# Nanobody substitutions against a cyanobacterial protein

The target is a putative restriction endonuclease domain-containing protein from Cyanophyceae, possibly a single domain of it. The site combines a helix, neighbouring β-strands and a few loop residues, offering charged, polar and aromatic side chains as well as exposed backbone.

Target sequence: MIALSDSWRMTAEEYLEWEALQDLRYELIDGDVVAMTGGTIAHNDIALNLNDKLRSALRPKGCRVNVADVKVKVEATGNYFYPDLVVSCDDRDREATKEILFPGLLVEVLSPRTEAKDRGRKWQNYRQIPTLIEYVLINCDRPLVECFRRRDRLWIYQTFGVGEVLDLESVGVSIAVDDLYDGVKIEENPDESVDK

Starting nanobody: QVQLVETGGGLVQPGGSLRLSCTASGFDFDFFLDYWVRQAPGKGLEWLSEINVITGTTSYADSVKGRFTISRDNAKNTLYLQMNSLQPDDTAVYFCAKDPLIIVPGSVGLDYWGQGTQVTVSS

Predicted starting complex, target first:
């Protein structure tokens, strides 16, 4: 039995073979193996509400809509991530079994533990995916959706709140923000004091 | 609470050179500065150059390729743009960025643009 060290690095080939034997999911980020953590009920409910809207519209068109447990490989960087939701309508992903390479839409539901990465290194990696048209951040602590939409080398940043409609150009679907938060209990917590 | 400061602009003759610098502070530090953009008077933002934070690979807009060089000093948290063979059409305010964003009015997200640095190329 080989014990893992506190500081831990792998090649992509080592990571894929090793992770397949694990009970947890791990991301590979520049050689570093990083464990995934669970989310809150609110985090999960938001992801499921989005999944319900997107799968209803997109599965009949042959698109893949996957939540959790599906890897996205960023080929330009060699890194592997588990986004909260991925959509690929690309024929090259049609028969994918374990990983998506050509997503048009990626979504992260923000949590305090992951927000810095979702806005930083994760986002910087996702921008390297040539097929990616939209990256969406959904806040758990208030009804706020942030959308980054590719326009050549620049990205349009737009936020959507209560009563507004998120128009997802990447997939041709419109979603009421209120529907994403339907049945979701948004927790009052110290993070509201930052807004006061 | 992002502080971006661009420096190194100024007035220069056609054919001249300038070196721009950009420093970021106050960021939550899970990223690097990657981009130079500019805005000429009355025009939209033009992407100029990127240095890929992961691979170190550089890329340039056709309008500046061969004349401009992007580089980064991670120890100083500083992004540079060396500009050679400047022409009057290069007159603009130059900005560095982590994210090359165009922000839709009314959005409540953070804007990471500094004030920029003015470059004026004039005979």
């Amino acid at each position: 039995m080989i014990a893992l060290s506190d500081s831990w690095r792998m090649t992509a080939e080592e990571y894929l073979e090793w992770e397949a034997l694990q009970d947890l999911r791990y991301e590979l980020i520049d050689g570093d193996v990083v464990a995934m953590t669970g989310g809150t009920i609110a985090h999960n409910d938001i992801a499921l509400n989005l999944n319900d809207k997107l799968r209803s519209a997109l599965r009949p068109k042959g698109c893949r809509v996957n939540v959790a447990d599906v890897k996205v490989k960023v080929e330009a960087t060699g890194n592997y991530f588990y986004p909260d939701l991925v959509v690929s309508c690309d024929d090259r992903d049609r028969e994918a079994t374990k990983e998506i390479l050509f997503p048009g839409l990626l979504v992260e539901v923000l949590s305090p533990r992951t927000e810095a990465k979702d806005r930083g290194r994760k986002w910087q990696n996702y921008r390297q995916i040539p097929t990616l048209i939209e990256y969406v951040l959904i806040n758990c602590d208030r009804p706020l959706v942030e959308c980054f939409r590719r326009r050549d080398r620049l990205w349009i940043y737009q936020t959507f709140g209560v009563g507004e409609v998120l128009d997802l150009e990447s997939v041709g679907v419109s979603i009421a923000v209120d529907d994403l938060y339907d049945g979701v209990k948004i927790e009052e917590n110290p993070d509201e004091s930052v807004d006061k | 609470q992002v502080q971006l400061v661009e420096t190194g602009g100024g007035l220069v003759q056609p054919g001249g050179s300038l070196r721009l610098s950009c420093t970021a502070s106050g960021f939550d530090f899970d990223f690097f500065l990657d981009y130079w953009v500019r805005q000429a008077p009355g025009k939209g933002l033009e992407w100029l150059s990127e240095i890929n934070v992961i691979t170190g690979t550089t890329s340039y807009a056709d309008s500046v390729k061969g004349r401009f060089t992007i580089s980064r000093d991670n120890a100083k948290n500083t992004l540079y743009l060396q500009m050679n063979s400047l022409q009057p059409d290069d007159t603009a305010v130059y900005f560095c960025a982590k994210d090359p964003l165009i922000i839709v009015p009314g959005s409540v997200g953070l804007d990471y643009w500094g004030q920029g640095t003015q470059v004026t190329v004039s005979s």

Numbering runs sequentially along each chain and follows no antibody scheme. Every structure and outcome here is computed, and none comes from measurement.

The nanobody's first two binding loops, CDR1 and CDR2, lie near the helix, while CDR3 pairs with a target strand. Each mutant is made from, and compared with, the template, meaning the best design so far. Substituted residues always belong to the nanobody.

## Gly109 to Lys

Gly109, in CDR3, only grazes target Tyr157. Lysine here is predicted to be harmful. It makes no better contact with the tyrosine, and nanobody Val108 loses its packing against target Leu144 and its backbone hydrogen bond to target Thr159. Adding a side chain may disturb a loop shape that glycine permits.

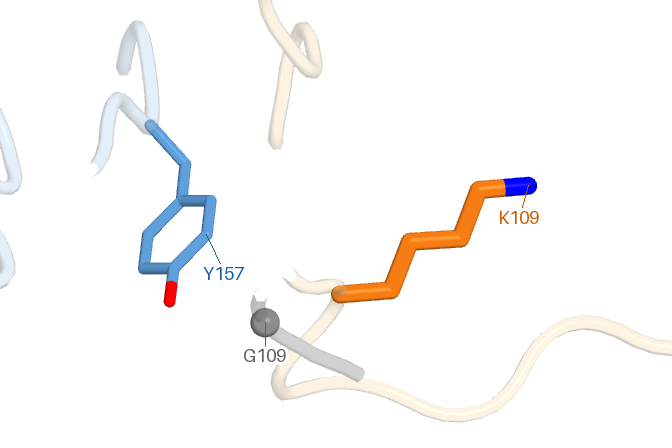
Gly109 to Lys beside target Tyr157, with the old residue in gray, the new in orange and the target in blue. Only one of the repeated predictions is pictured each time, with dashes for its possible hydrogen bonds; a bond that most other predictions lack is treated as absent in the text.

## Asp99 to Tyr

Asp99, in CDR3, hydrogen-bonds to target Trp123 and forms a salt bridge with target Arg127. The substitution is predicted to be harmless but no improvement, so the template stays. Tyrosine rests against target Arg119 and Trp123 and bonds to the former's backbone, while nanobody Glu50 picks up a salt bridge to Arg127. These gains may offset the lost aspartate contacts and bonds lost nearby.

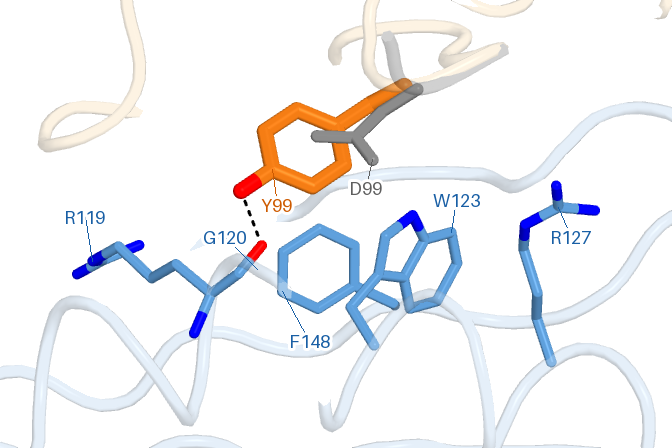
Asp99 to Tyr among target Arg119, Trp123 and Arg127.

## Ile54 to Phe

Ile54, in CDR2, leans on target Thr77. Phenylalanine is predicted to be helpful, and this mutant becomes the template. The ring keeps that contact and reaches Gln124, Asn125 and Gln128 on the target helix. Polar side chains also offer surface for packing, and covering it probably outweighs the bonds lost by nanobody Asp30 and Phe32.

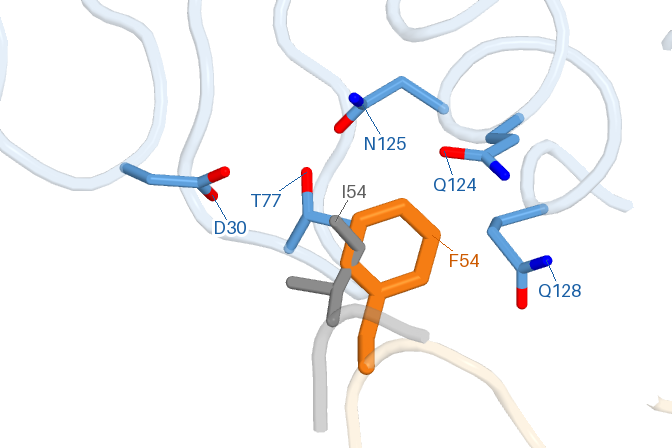
Ile54 to Phe with target Thr77, Gln124, Asn125 and Gln128.

## Phe54 to Asn

Phe54 now spans target Thr77 and the adjacent helix. Exchanging it for asparagine is predicted to be very harmful. The small amide hydrogen-bonds to target Gln128 but gives up the ring's packing. In this template, a polar bond that must compete with water seems a poor substitute.

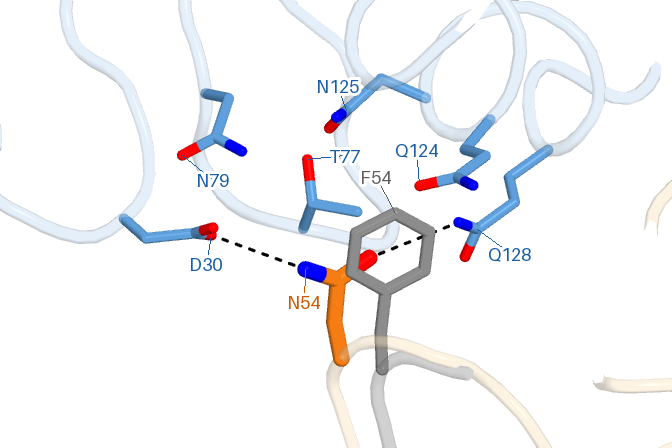
Phe54 to Asn near target Thr77, Gln124, Asn125 and Gln128.

## Gly109 to Leu

This mutant puts leucine where Gly109 skims target Tyr157. The predicted effect is harmful, even though leucine packs against the tyrosine. As with lysine, the cost may lie in losing glycine's backbone freedom.

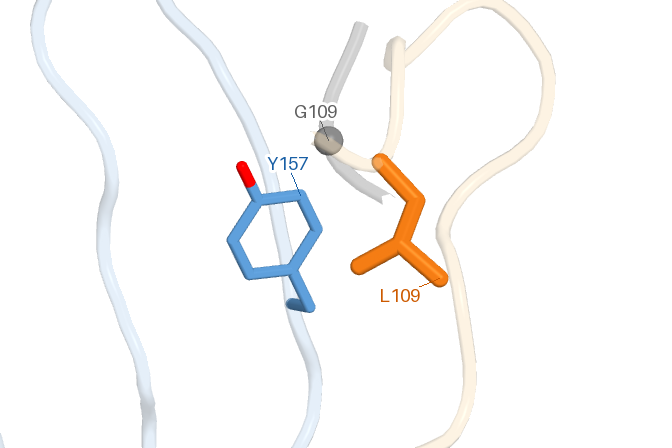
Gly109 to Leu beside target Tyr157.

## Val53 to Lys

Val53, in CDR2, has no consistent contact with the target. Lysine is predicted to be harmless, without a gain, and is not carried forward. It reaches target Gln124, and nanobody Leu101 gains contact with target Trp123. A flexible side chain at the rim of an interface may bury too little to matter.

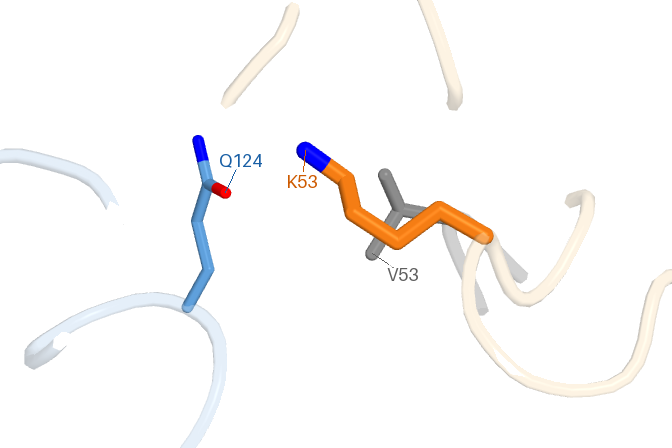
Val53 to Lys beside target Gln124.

## Val104 to Ala

In CDR3, Val104 pairs its backbone with that of target Tyr157 and lies against target Gln158. Trimming it to alanine is predicted to be harmful. Both contacts survive, although nanobody Ser107 no longer packs against Tyr157. Valine, branched at its β-carbon, favors an extended backbone and probably holds this stretch in shape better.

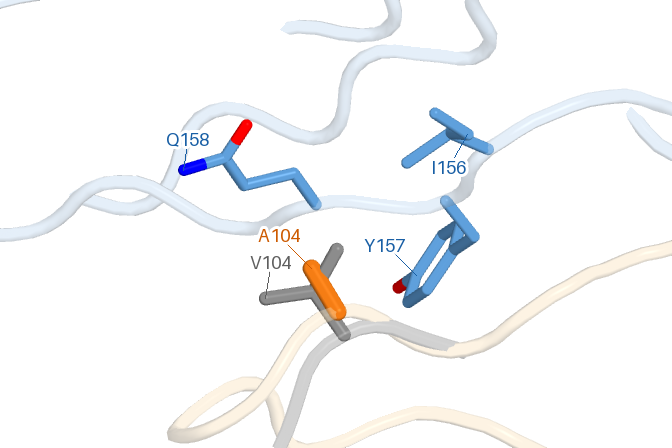
Val104 to Ala along target Ile156, Tyr157 and Gln158.

## Leu101 to Trp

Leu101, in CDR3, sits against target Phe148 and Trp155. The prediction for tryptophan is harmful. It keeps both partners and adds target Tyr157, while nanobody Ser107 loses its packing on that tyrosine. The bulky ring may crowd the loop, though the contacts alone do not settle the cause.

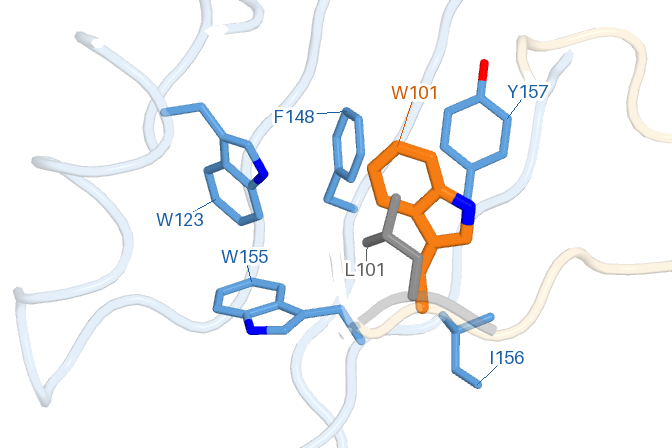
Leu101 to Trp among target Phe148, Trp155 and Tyr157.

## Phe54 to Asp

Aspartate replaces the ring that covers target Thr77, Gln124, Asn125 and Gln128. This is predicted to be very harmful. The packing disappears, and the carboxylate lies close to the target's own Asp30. Lost surface and repulsion between like charges probably both contribute in this pose.

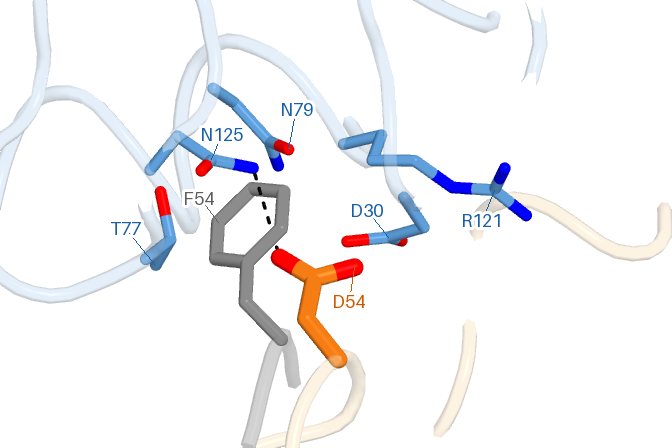
Phe54 to Asp near target Asp30, Thr77 and Asn125, with the old binder laid onto the new pose.

## Ser107 to Arg

Ser107, in CDR3, nestles against target Tyr157, Gln158 and Thr159 and hydrogen-bonds to the Thr159 backbone. Arginine is predicted to be very harmful. It merely brushes Thr159, the nanobody shifts, and its Ile102 and Val104 lose their backbone bonds to target Tyr157. The long side chain apparently cannot fit without prying the paired strands apart.

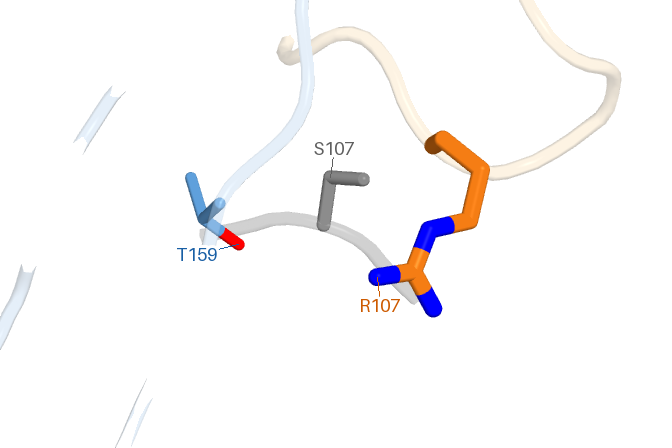
Ser107 to Arg near target Thr159, with the old binder laid onto the new pose.

## Ile103 to Trp

Ile103, in CDR3, rests on target Tyr157. Enlarging it to tryptophan is predicted to be very harmful. The nanobody moves, and the new ring meets target Arg127 and Trp155 instead. This suggests that the original arrangement has no room for so large a group.

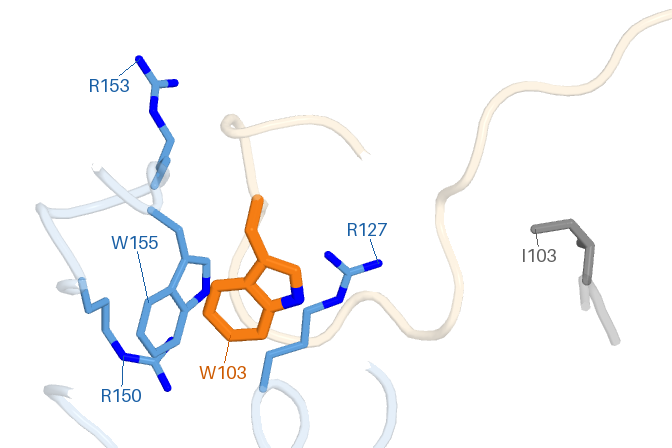
Ile103 to Trp near target Arg127 and Trp155, with the old binder laid onto the new pose.

## Gly109 to Met

Gly109, with its glancing contact to target Tyr157, now becomes methionine. The substitution is predicted to be harmful. Methionine packs against target Arg119 and Tyr157, while nanobody Ser107 loses touch with target Gln158. Charged, branched and flexible nonpolar replacements all fare worse, which points to a need for glycine itself.

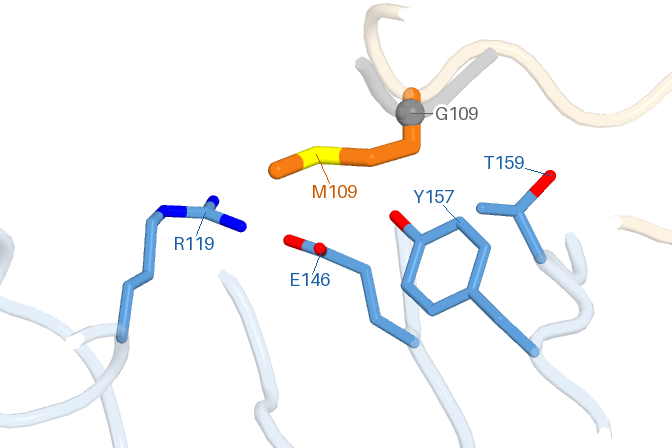
Gly109 to Met with target Arg119 and Tyr157.

## Val104 to Glu

Val104 bonds to the backbone of target Tyr157 and contacts target Gln158. Glutamate in its place is predicted to be harmful. It preserves these contacts and adds target Ile156, so lost contacts are not the explanation. Like alanine, it may support an extended strand less well than valine.

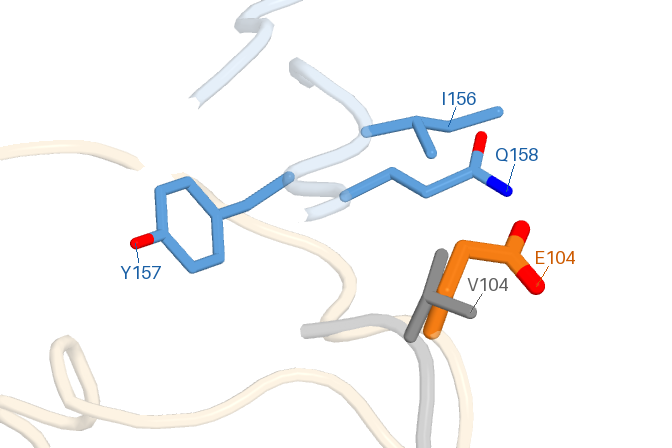
Val104 to Glu along target Ile156, Tyr157 and Gln158.

## Pro100 to Gly

Pro100, in CDR3, touches target Leu154 and pairs its backbone with target Trp155. Glycine is predicted to be helpful, and it joins Phe54 in the template. The backbone bond remains, although the proline's packing is gone. Nanobody Asp34 gains a salt bridge to target Arg127, and nanobody Tyr35 packs against that arginine and bonds to the backbone of target Arg153. Removing the rigid ring may let CDR1 settle closer.

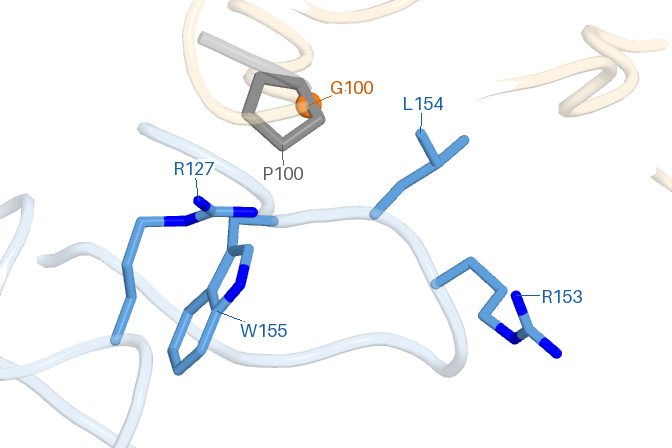
Pro100 to Gly with target Arg127, Arg153, Leu154 and Trp155.

## Ser107 to Thr

In this template, Ser107 contacts target Tyr157 and Thr159 and bonds to the latter's backbone. Threonine is predicted to be harmful. It adds contact with target Gln158 but loses the hydrogen bond. Nanobody Val108 also loses packing on target Leu144 and Thr159, as does nanobody Leu110 on target Phe148. Even an extra methyl group seems too much here.

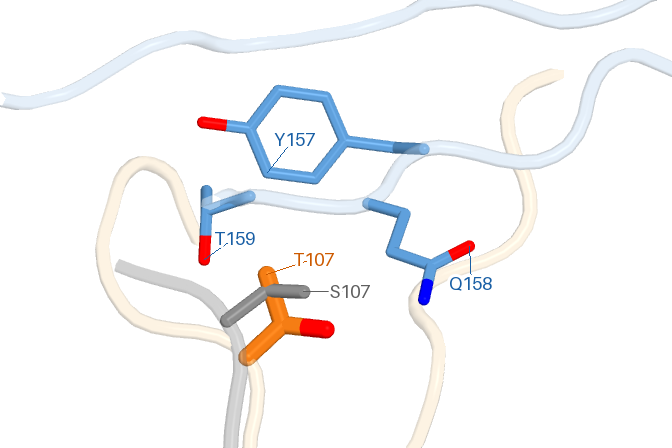
Ser107 to Thr along target Tyr157, Gln158 and Thr159.

## Phe54 to Asp alongside Gly100

Phe54 still covers target Thr77, Gln124, Asn125 and Gln128 when aspartate is tried in the Gly100 template. This time it is predicted to be harmless, though no better, and Phe54 stays. Aspartate has no lasting target contact, nor the earlier close approach to target Asp30, and the CDR1 contacts gained with Gly100 vanish. Avoiding repulsion may help, but the contacts do not fully explain the tolerance. A substitution's effect can depend heavily on its background.

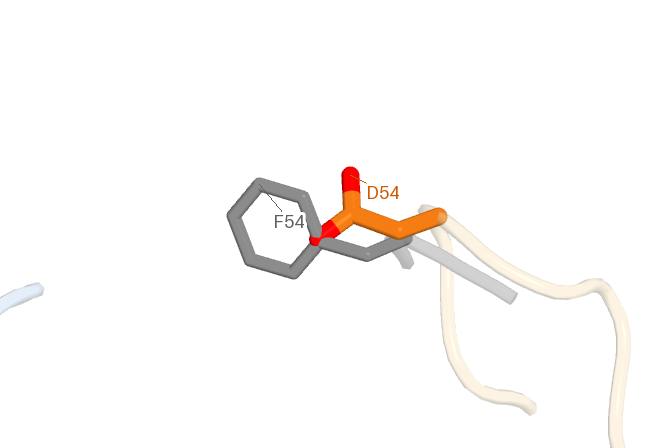
Phe54 to Asp in the Gly100 template, with the old binder laid onto the new pose and no target residue near enough to draw.

## The final design

The best design carries Ile54 to Phe and Pro100 to Gly. Together they are predicted to be very helpful relative to the start, and the modelled interface has moderate confidence.

Final nanobody: QVQLVETGGGLVQPGGSLRLSCTASGFDFDFFLDYWVRQAPGKGLEWLSEINVFTGTTSYADSVKGRFTISRDNAKNTLYLQMNSLQPDDTAVYFCAKDGLIIVPGSVGLDYWGQGTQVTVSS

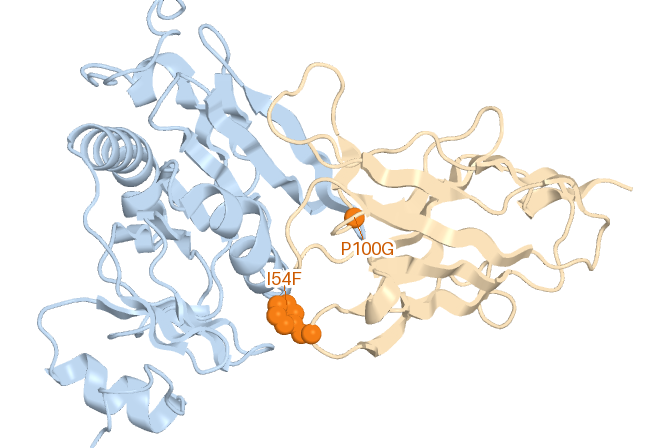
The final complex, with the target pale blue, the nanobody pale orange and the substitutions at positions 54 and 100 as orange spheres.

## What this target wants from a binder

The predictions favor a CDR3 that extends the target's sheet, with nanobody Gly100, Ile102 and Val104 pairing with the backbone of target Trp155 and Tyr157. They favor medium-sized nonpolar side chains along this stretch, namely Leu101, Ile103 and Val104. Beyond it, they favor a small hydrogen-bonding Ser107 and glycine at 109, with nanobody Val108 and Leu110 covering target Leu144 and Phe148.

At the helix, the favored design surrounds target Arg127 with nanobody Asp34, Tyr35 and Asp99, although tyrosine is tolerated at 99. Phenylalanine at 54 supplies broad packing, but seems less necessary once Gly100 is present.

The predictions disfavor tryptophan at 101 or 103, alanine or glutamate at 104, enlargement of 107 or 109, and small polar residues at 54 while Pro100 remains. On this surface, preserving the shape of CDR3 appears to matter more than adding contacts.